# A nanobody interface on FlhA from Roseburia intestinalis

A lone tyrosine is the only aromatic residue in the site studied here on the flagellar biosynthesis protein FlhA. It lies in a helix, on a surface made up of helices, strands and loops.

FlhA target sequence: MTEYVRQSLKKAISSKYFPANETTSVITLDPKVEQEIMASVKQTEQGAYLTLDPETTKAIMNSVQNEVTKLENMGKTPIVITSPIVRMYFKKLTEDYFKDLIVVSYNEIESNVELQSVGIISRDGDK

Starting nanobody sequence: QVQLVESGGGVVQPGRSLRLSCAASGSIYGIYEMGWYRQAPGKQRELVASIDVVGGITNYADSVKGRFTISRDNSKNTMYLQMNSLKPEDTAVYYCYADLVELDPGGKITIGDYWGQGTQVTVSS

Co-folded model of the target and the binder:
Amino acid sequence: MTEYVRQSLKKAISSKYFPANETTSVITLDPKVEQEIMASVKQTEQGAYLTLDPETTKAIMNSVQNEVTKLENMGKTPIVITSPIVRMYFKKLTEDYFKDLIVVSYNEIESNVELQSVGIISRDGDK
Amino acid sequence: QVQLVESGGGVVQPGRSLRLSCAASGSIYGIYEMGWYRQAPGKQRELVASIDVVGGITNYADSVKGRFTISRDNSKNTMYLQMNSLKPEDTAVYYCYADLVELDPGGKITIGDYWGQGTQVTVSS
């Protein structure tokens, strides 16, 4: 994909979810959770899938629910920001339970966008 | 603030090796890509090598494949470029870069690409 096409997609995504001159509240994904997700990826001839154990999956999904509820109580659209490689896996993990959850990677956001983390999806407290 | 500091540049004869280092410091929440660009006099800055920090996937410019190796020391937020079999056409200023996220105590997220000051590599007889 050419740099021009990448910049055009970035601008379109940013304008849709991250209004200019406003600070957008978002949820971030704990780097440790990103590492666990990537460590659980199994590549097969049929594609990639996640091998997260049920306890880890439950902890992540509970954390997602808590942070989504927080934003909804503020009257705001739930948006999770992840690293680029994790985005597709995190979306796949959550899409059946959180159909309206927006998952965007850091490289899809223009540098002039103002963002405020109002929560972190993590496993803290499960162990 | 975030700083990237390069080291390891110098003047070497063709066929020799150099190892560049890039150390990242500051209030870093996460680094998702690091790498090296270079710029020779009169030329555009070009990608040399990059690493996706989370996935460990590396990319190389065709001109350096098989000769250069990018690696990272996760414990030190330090990236390395091992440059073997150096050629005169590798002469350039080498810049490290990182795509990263800062998160301040108040929750402000800063996403950006950060660049070092550059280190000169000269390959000449």

All structures and statements about binding below rest on computation, with no experimental measurement behind them. Both chains are numbered sequentially, without an antibody numbering scheme. At each step, a script made substitutions in the best nanobody so far, the parent sequence, against which the result was judged.

In the starting model, the nanobody's Tyr32, Val101 and Ile111 gathered around that tyrosine, FlhA Tyr106. CDR1 also reached the target's Thr28 and Pro31, CDR2 covered Met38 and Ile85, and CDR3 formed backbone hydrogen bonds with the strand from Leu115 to Ser117.

## CDR1 beside FlhA Pro31

The first step was Y29K, and the modelled interface deteriorated. The binder's Tyr29 had rested against FlhA Thr28 and Pro31 and hydrogen-bonded to the threonine. With lysine, no reliable pose emerged, suggesting that a flexible, charged chain was a poor replacement for the ring.

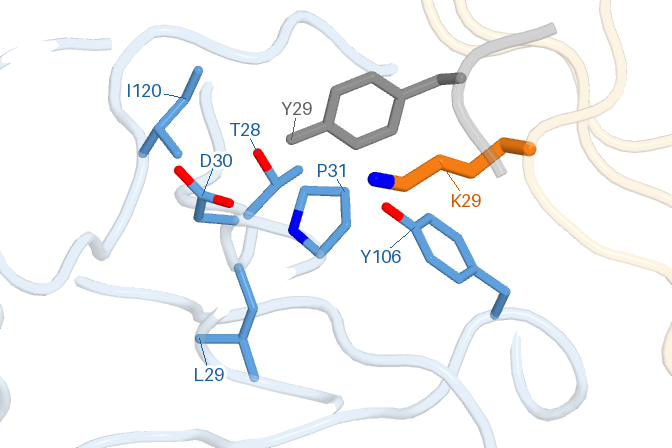
Y29K near FlhA Thr28, Pro31 and Ile120, with the old side chain in gray, the new one in orange and target residues in blue. Only one of the repeated predictions is pictured each time, with dashes for its possible hydrogen bonds; the text goes by what most predictions agree on, which may be fewer bonds.

With G30H, the modelled interface improved greatly. Glycine had made no lasting contact, whereas histidine lay against FlhA Pro31 and hydrogen-bonded to Glu34 and Ser83. Its small, polar ring appeared well suited to a spot offering both kinds of interaction. The binder's Ile109 also gained contact with FlhA Thr28, and His30 entered the parent sequence.

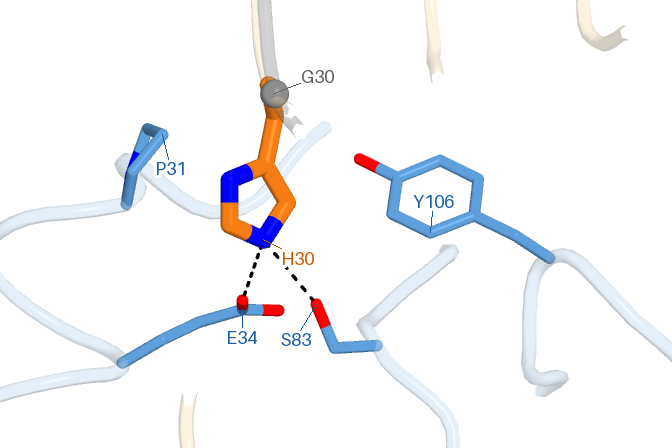
G30H with FlhA Pro31, Glu34, Ser83 and Tyr106.

## The Ile85 patch and neighbouring loops

Pairing D52N with K108R left the modelled interface essentially unchanged. Asn52 met FlhA Ile85 as aspartate had, although the binder's Ile57 lost that contact. Arg108, like lysine, only grazed the target strand. Neither conservative substitution was kept.

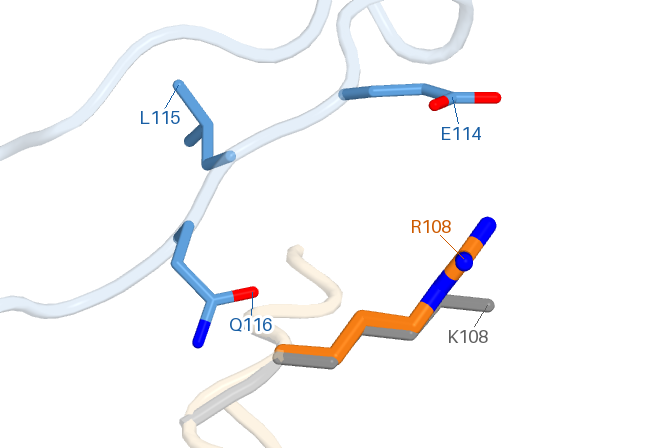
K108R beside FlhA Glu114, Leu115 and Gln116.

G55D caused a large deterioration, and the complex could no longer be modelled with confidence. The binder's Gly55 had just brushed FlhA Ile85, and a carboxylate may have been costly to accommodate so close to that nonpolar side chain.

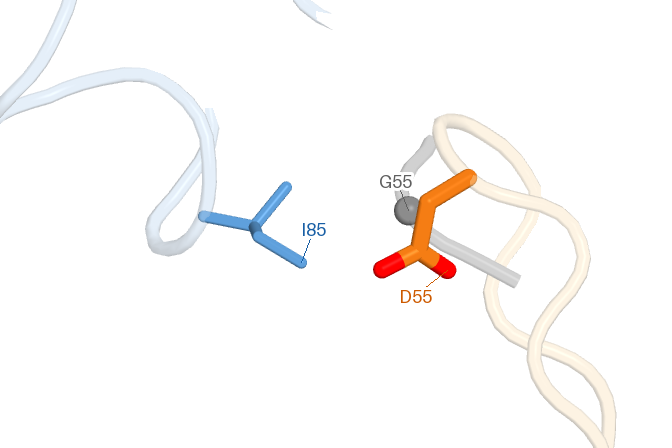
G55D next to FlhA Ile85.

Y29F and G55S together improved the modelled interface. Phe29 kept the tyrosine's contacts with FlhA Pro31 and Ile120 and added packing against Thr28, while Ser55 settled against Ile85. The binder's His30 gained contact with FlhA Tyr106 but lost its hydrogen bond to Ser83, and Ile57 withdrew from the target's Ile85. Closer packing at either substituted position could have been responsible, and both were carried forward.

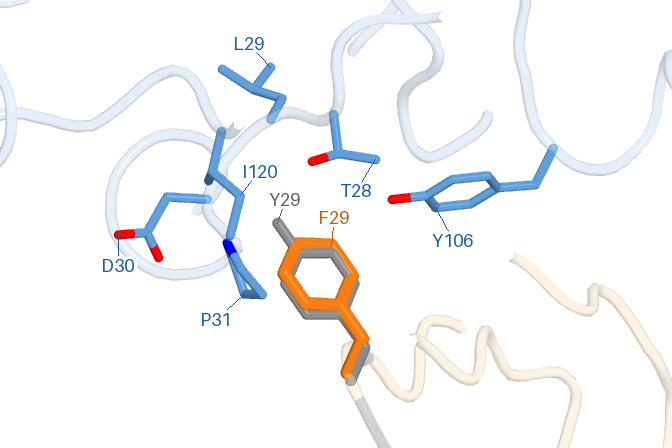
Y29F among FlhA Thr28, Pro31, Tyr106 and Ile120.

The modelled interface deteriorated when H30F was combined with D52N. Phe30 still touched FlhA Pro31 and Tyr106, but could only lean against Glu34, where histidine had formed a hydrogen bond. Asn52 stayed on the target's Ile85. The missing bond was the likelier cause, since D52N had been tolerated in an earlier pair.

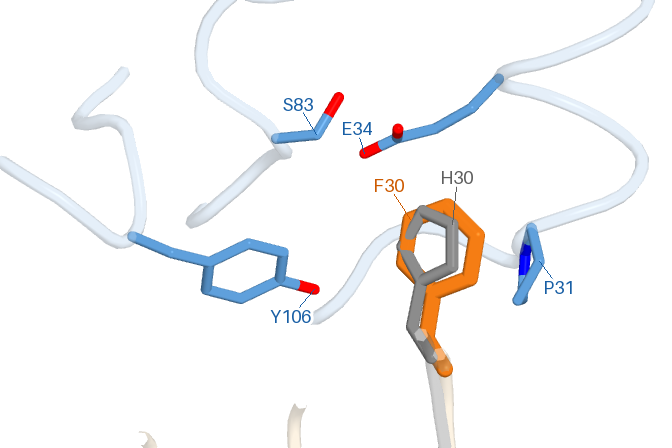
H30F with FlhA Pro31, Glu34, Ser83 and Tyr106.

## CDR3 along the target strand

The next step introduced L103Q and K108W, and the deterioration was marked. Gln103 lost leucine's faint contact with FlhA Ile120, while Trp108 packed against Thr23 and Gln116. The binder's Ile109 meanwhile left FlhA Thr28 and Ile81. Either substitution may have shifted the loop, trading nonpolar packing for contact at the periphery.

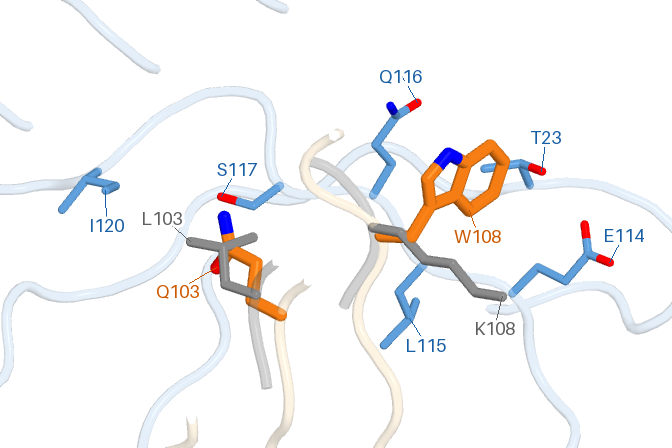
K108W and L103Q near FlhA Thr23, Gln116, Ser117 and Ile120.

S55A with L103I made no appreciable difference to the modelled interface. Ala55 touched FlhA Met38 in place of Ile85, and Ile103 sat more firmly against Ser117 than leucine had. The binder's Ile109 exchanged FlhA Thr28 for Gln116. Contacts seemed merely to be redistributed, and the parent sequence stood.

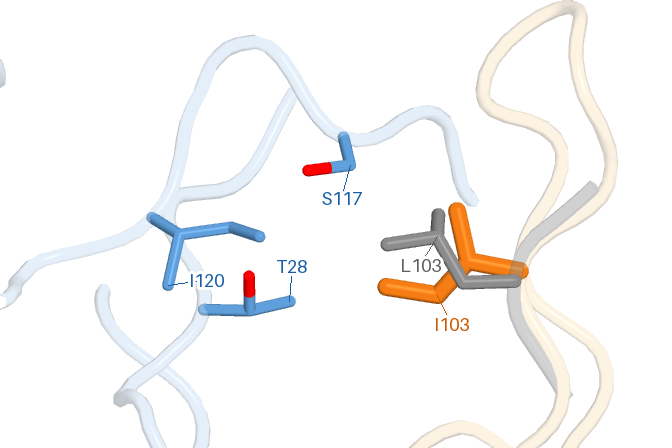
L103I with FlhA Thr28, Ser117 and Ile120.

## The aromatic residues of CDR1

Y32L alone made the modelled interface deteriorate sharply. The binder's Tyr32 had spanned FlhA Ser83, Pro84 and Tyr106, but leucine failed to reach the proline. In CDR3, Ile109 again lost the target's Thr28 and Ile81. The broad ring probably both covered this surface and helped to seat the nanobody.

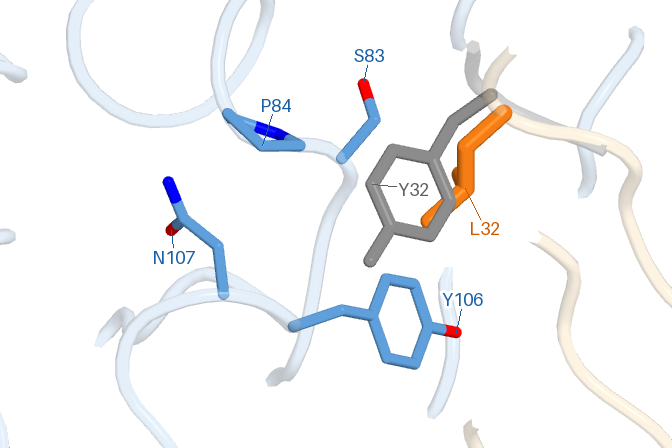
Y32L facing FlhA Ser83, Pro84, Tyr106 and Asn107.

A severe deterioration followed F29V. The binder's phenylalanine had bridged FlhA Thr28, Pro31 and Ile120, and valine gave no dependable pose. Together with the lysine result, this implied a need for a large, flat side chain, which a small hydrophobic one could not meet.

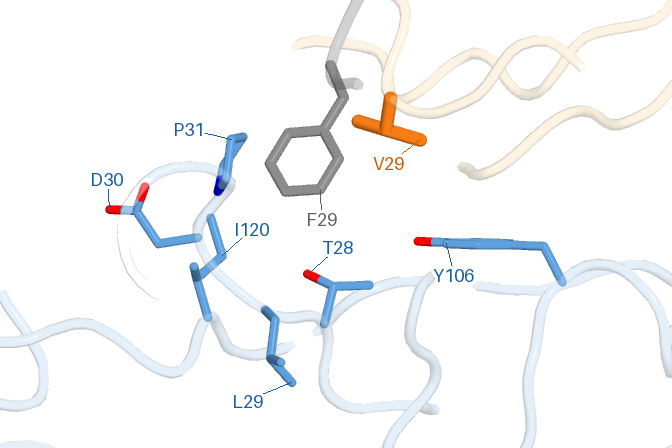
F29V near FlhA Thr28, Pro31 and Ile120.

## CDR2 and the helical face

After S55R and I57T, the modelled interface held roughly level, and neither was adopted. Arg55 extended over FlhA Met38 as well as Ile85, whereas Thr57 and the binder's Asp52 lost contact with the latter. His30 in CDR1 moved its hydrogen bond from the target's Glu34 to Tyr106. Since arginine was accommodated, the earlier difficulty with Asp55 was more plausibly due to negative charge than to size.

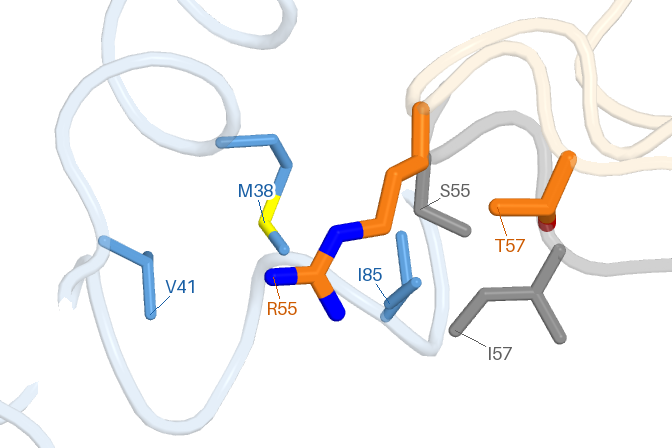
S55R and I57T with FlhA Met38, Val41 and Ile85.

Combining D52F with I111V led to a steep deterioration. Despite its hydrophobicity, Phe52 did not maintain aspartate's contact with FlhA Ile85. The shorter Val111 retained FlhA Tyr106 but no longer reached the target's Ile109. Although the binder's His30 regained its bond to FlhA Ser83, packing thinned around Tyr106, Ser83 and Ile81. The contributions of the two substitutions could not be separated.

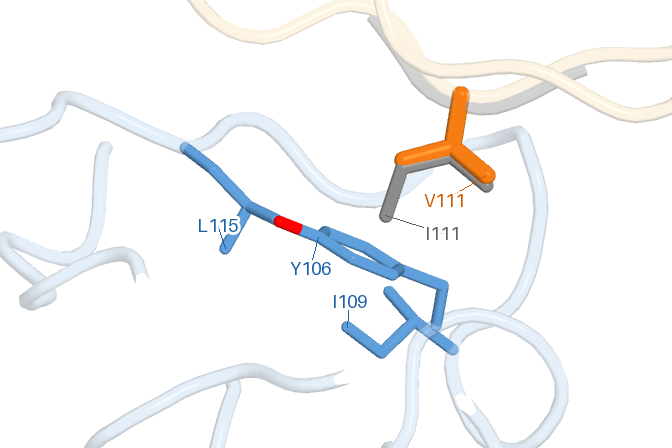
I111V beside FlhA Tyr106, Ile109 and Leu115.

Under H30Y and V54Y, the modelled interface deteriorated substantially. Tyr30 packed against FlhA Glu34 without histidine's hydrogen bond. The binder's Val54 had fitted among the target's Glu34, Met38 and Ile85, but tyrosine kept only Ile85. Binder residues Tyr32, Asp52 and Ile109 also shed contacts, as though one or both larger rings had displaced the nanobody.

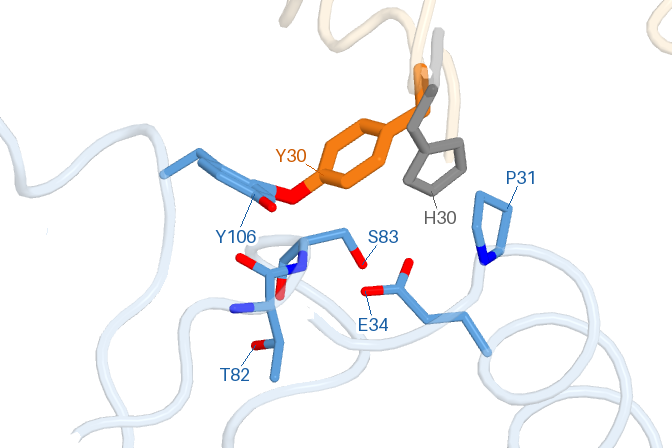
H30Y with FlhA Pro31, Glu34, Ser83 and Tyr106.

H30W by itself produced a large deterioration. Tryptophan hydrogen-bonded to FlhA Glu34 and Ser83 and packed against Pro31 and Gln35, but gave up Tyr106. The binder's Tyr32, Asp52 and Ile109 lost the target's Ser83, Ile85 and Ile81, respectively. Hydrogen bonding was apparently not enough, and histidine's compactness seemed to matter too.

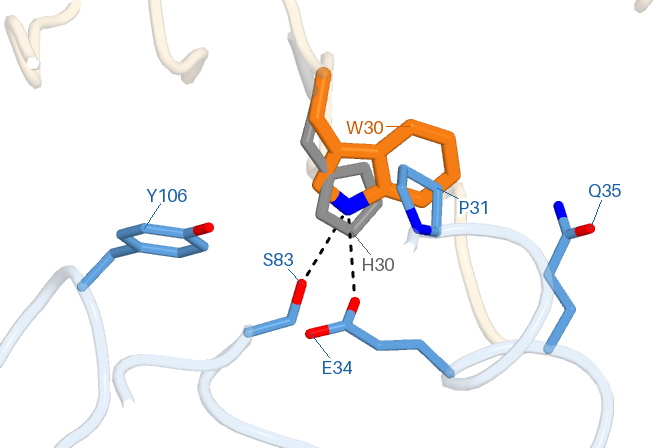
H30W among FlhA Pro31, Glu34, Gln35, Ser83 and Tyr106.

## The charged positions of CDR3

K108R and D113R jointly improved the modelled interface and were retained. Arg108 skimmed FlhA Leu115 and Gln116 as lysine had, and position 113 had no persistent target contact before or after. The binder's Ile111 even lost its packing against FlhA Ile109, so the contacts did not explain the gain. Altered charge or loop conformation may have contributed, but neither substitution was tested alone.

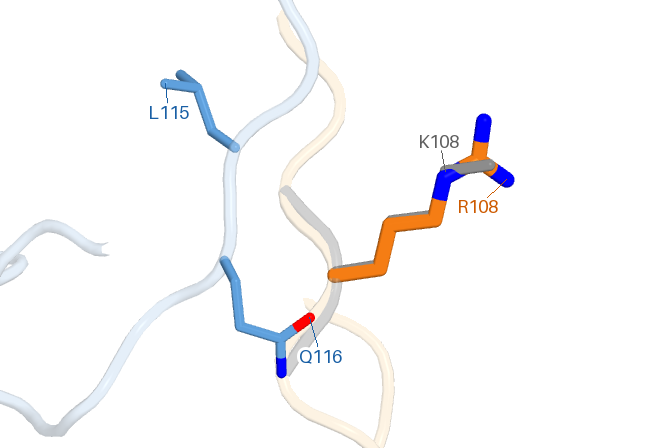
K108R beside FlhA Leu115 and Gln116.

## The assembled interface

The best design overall carried Y29F, G30H, G55S, K108R and D113R. Its interface was confidently modelled and, in the predictions, far better than the starting one.

Final nanobody sequence: QVQLVESGGGVVQPGRSLRLSCAASGSIFHIYEMGWYRQAPGKQRELVASIDVVSGITNYADSVKGRFTISRDNSKNTMYLQMNSLKPEDTAVYYCYADLVELDPGGRITIGRYWGQGTQVTVSS

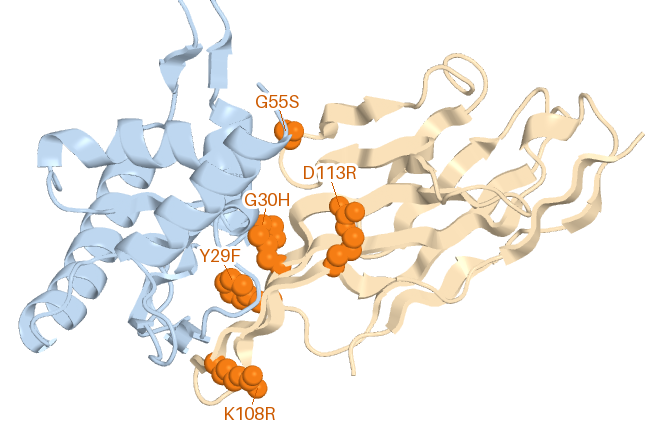
The final complex, with FlhA in pale blue, the nanobody in pale orange and side chains that differ from the start as orange spheres.

In CDR1, the predictions favored an aromatic ring at position 29 over FlhA Thr28, Pro31 and Ile120, and a tyrosine at 32 across Ser83, Pro84 and Tyr106. Between them, position 30 was best served by histidine, which combined compact packing with a hydrogen bond to the target's Glu34.

In CDR2, the favored designs kept the small Asp52 and Val54 against FlhA Ile85, while position 55 accepted serine or, in paired substitutions, alanine and arginine. In CDR3, they retained Val101 and Ile111 on FlhA Tyr106 and Leu103 on Ile120, with the backbone of Gly106, Gly107 and Ile109 bonded to the target strand. Loss of packing between the binder's Ile109 and FlhA Ile81 repeatedly accompanied large deteriorations. Arginines at 108 and 113 were favored as a pair.

The predictions argued against lysine or valine at binder position 29, larger rings at 30, leucine at 32 and aspartate at 55. Bulky aromatics at 52, 54 and 108 were also disfavored, though each was seen only alongside another substitution.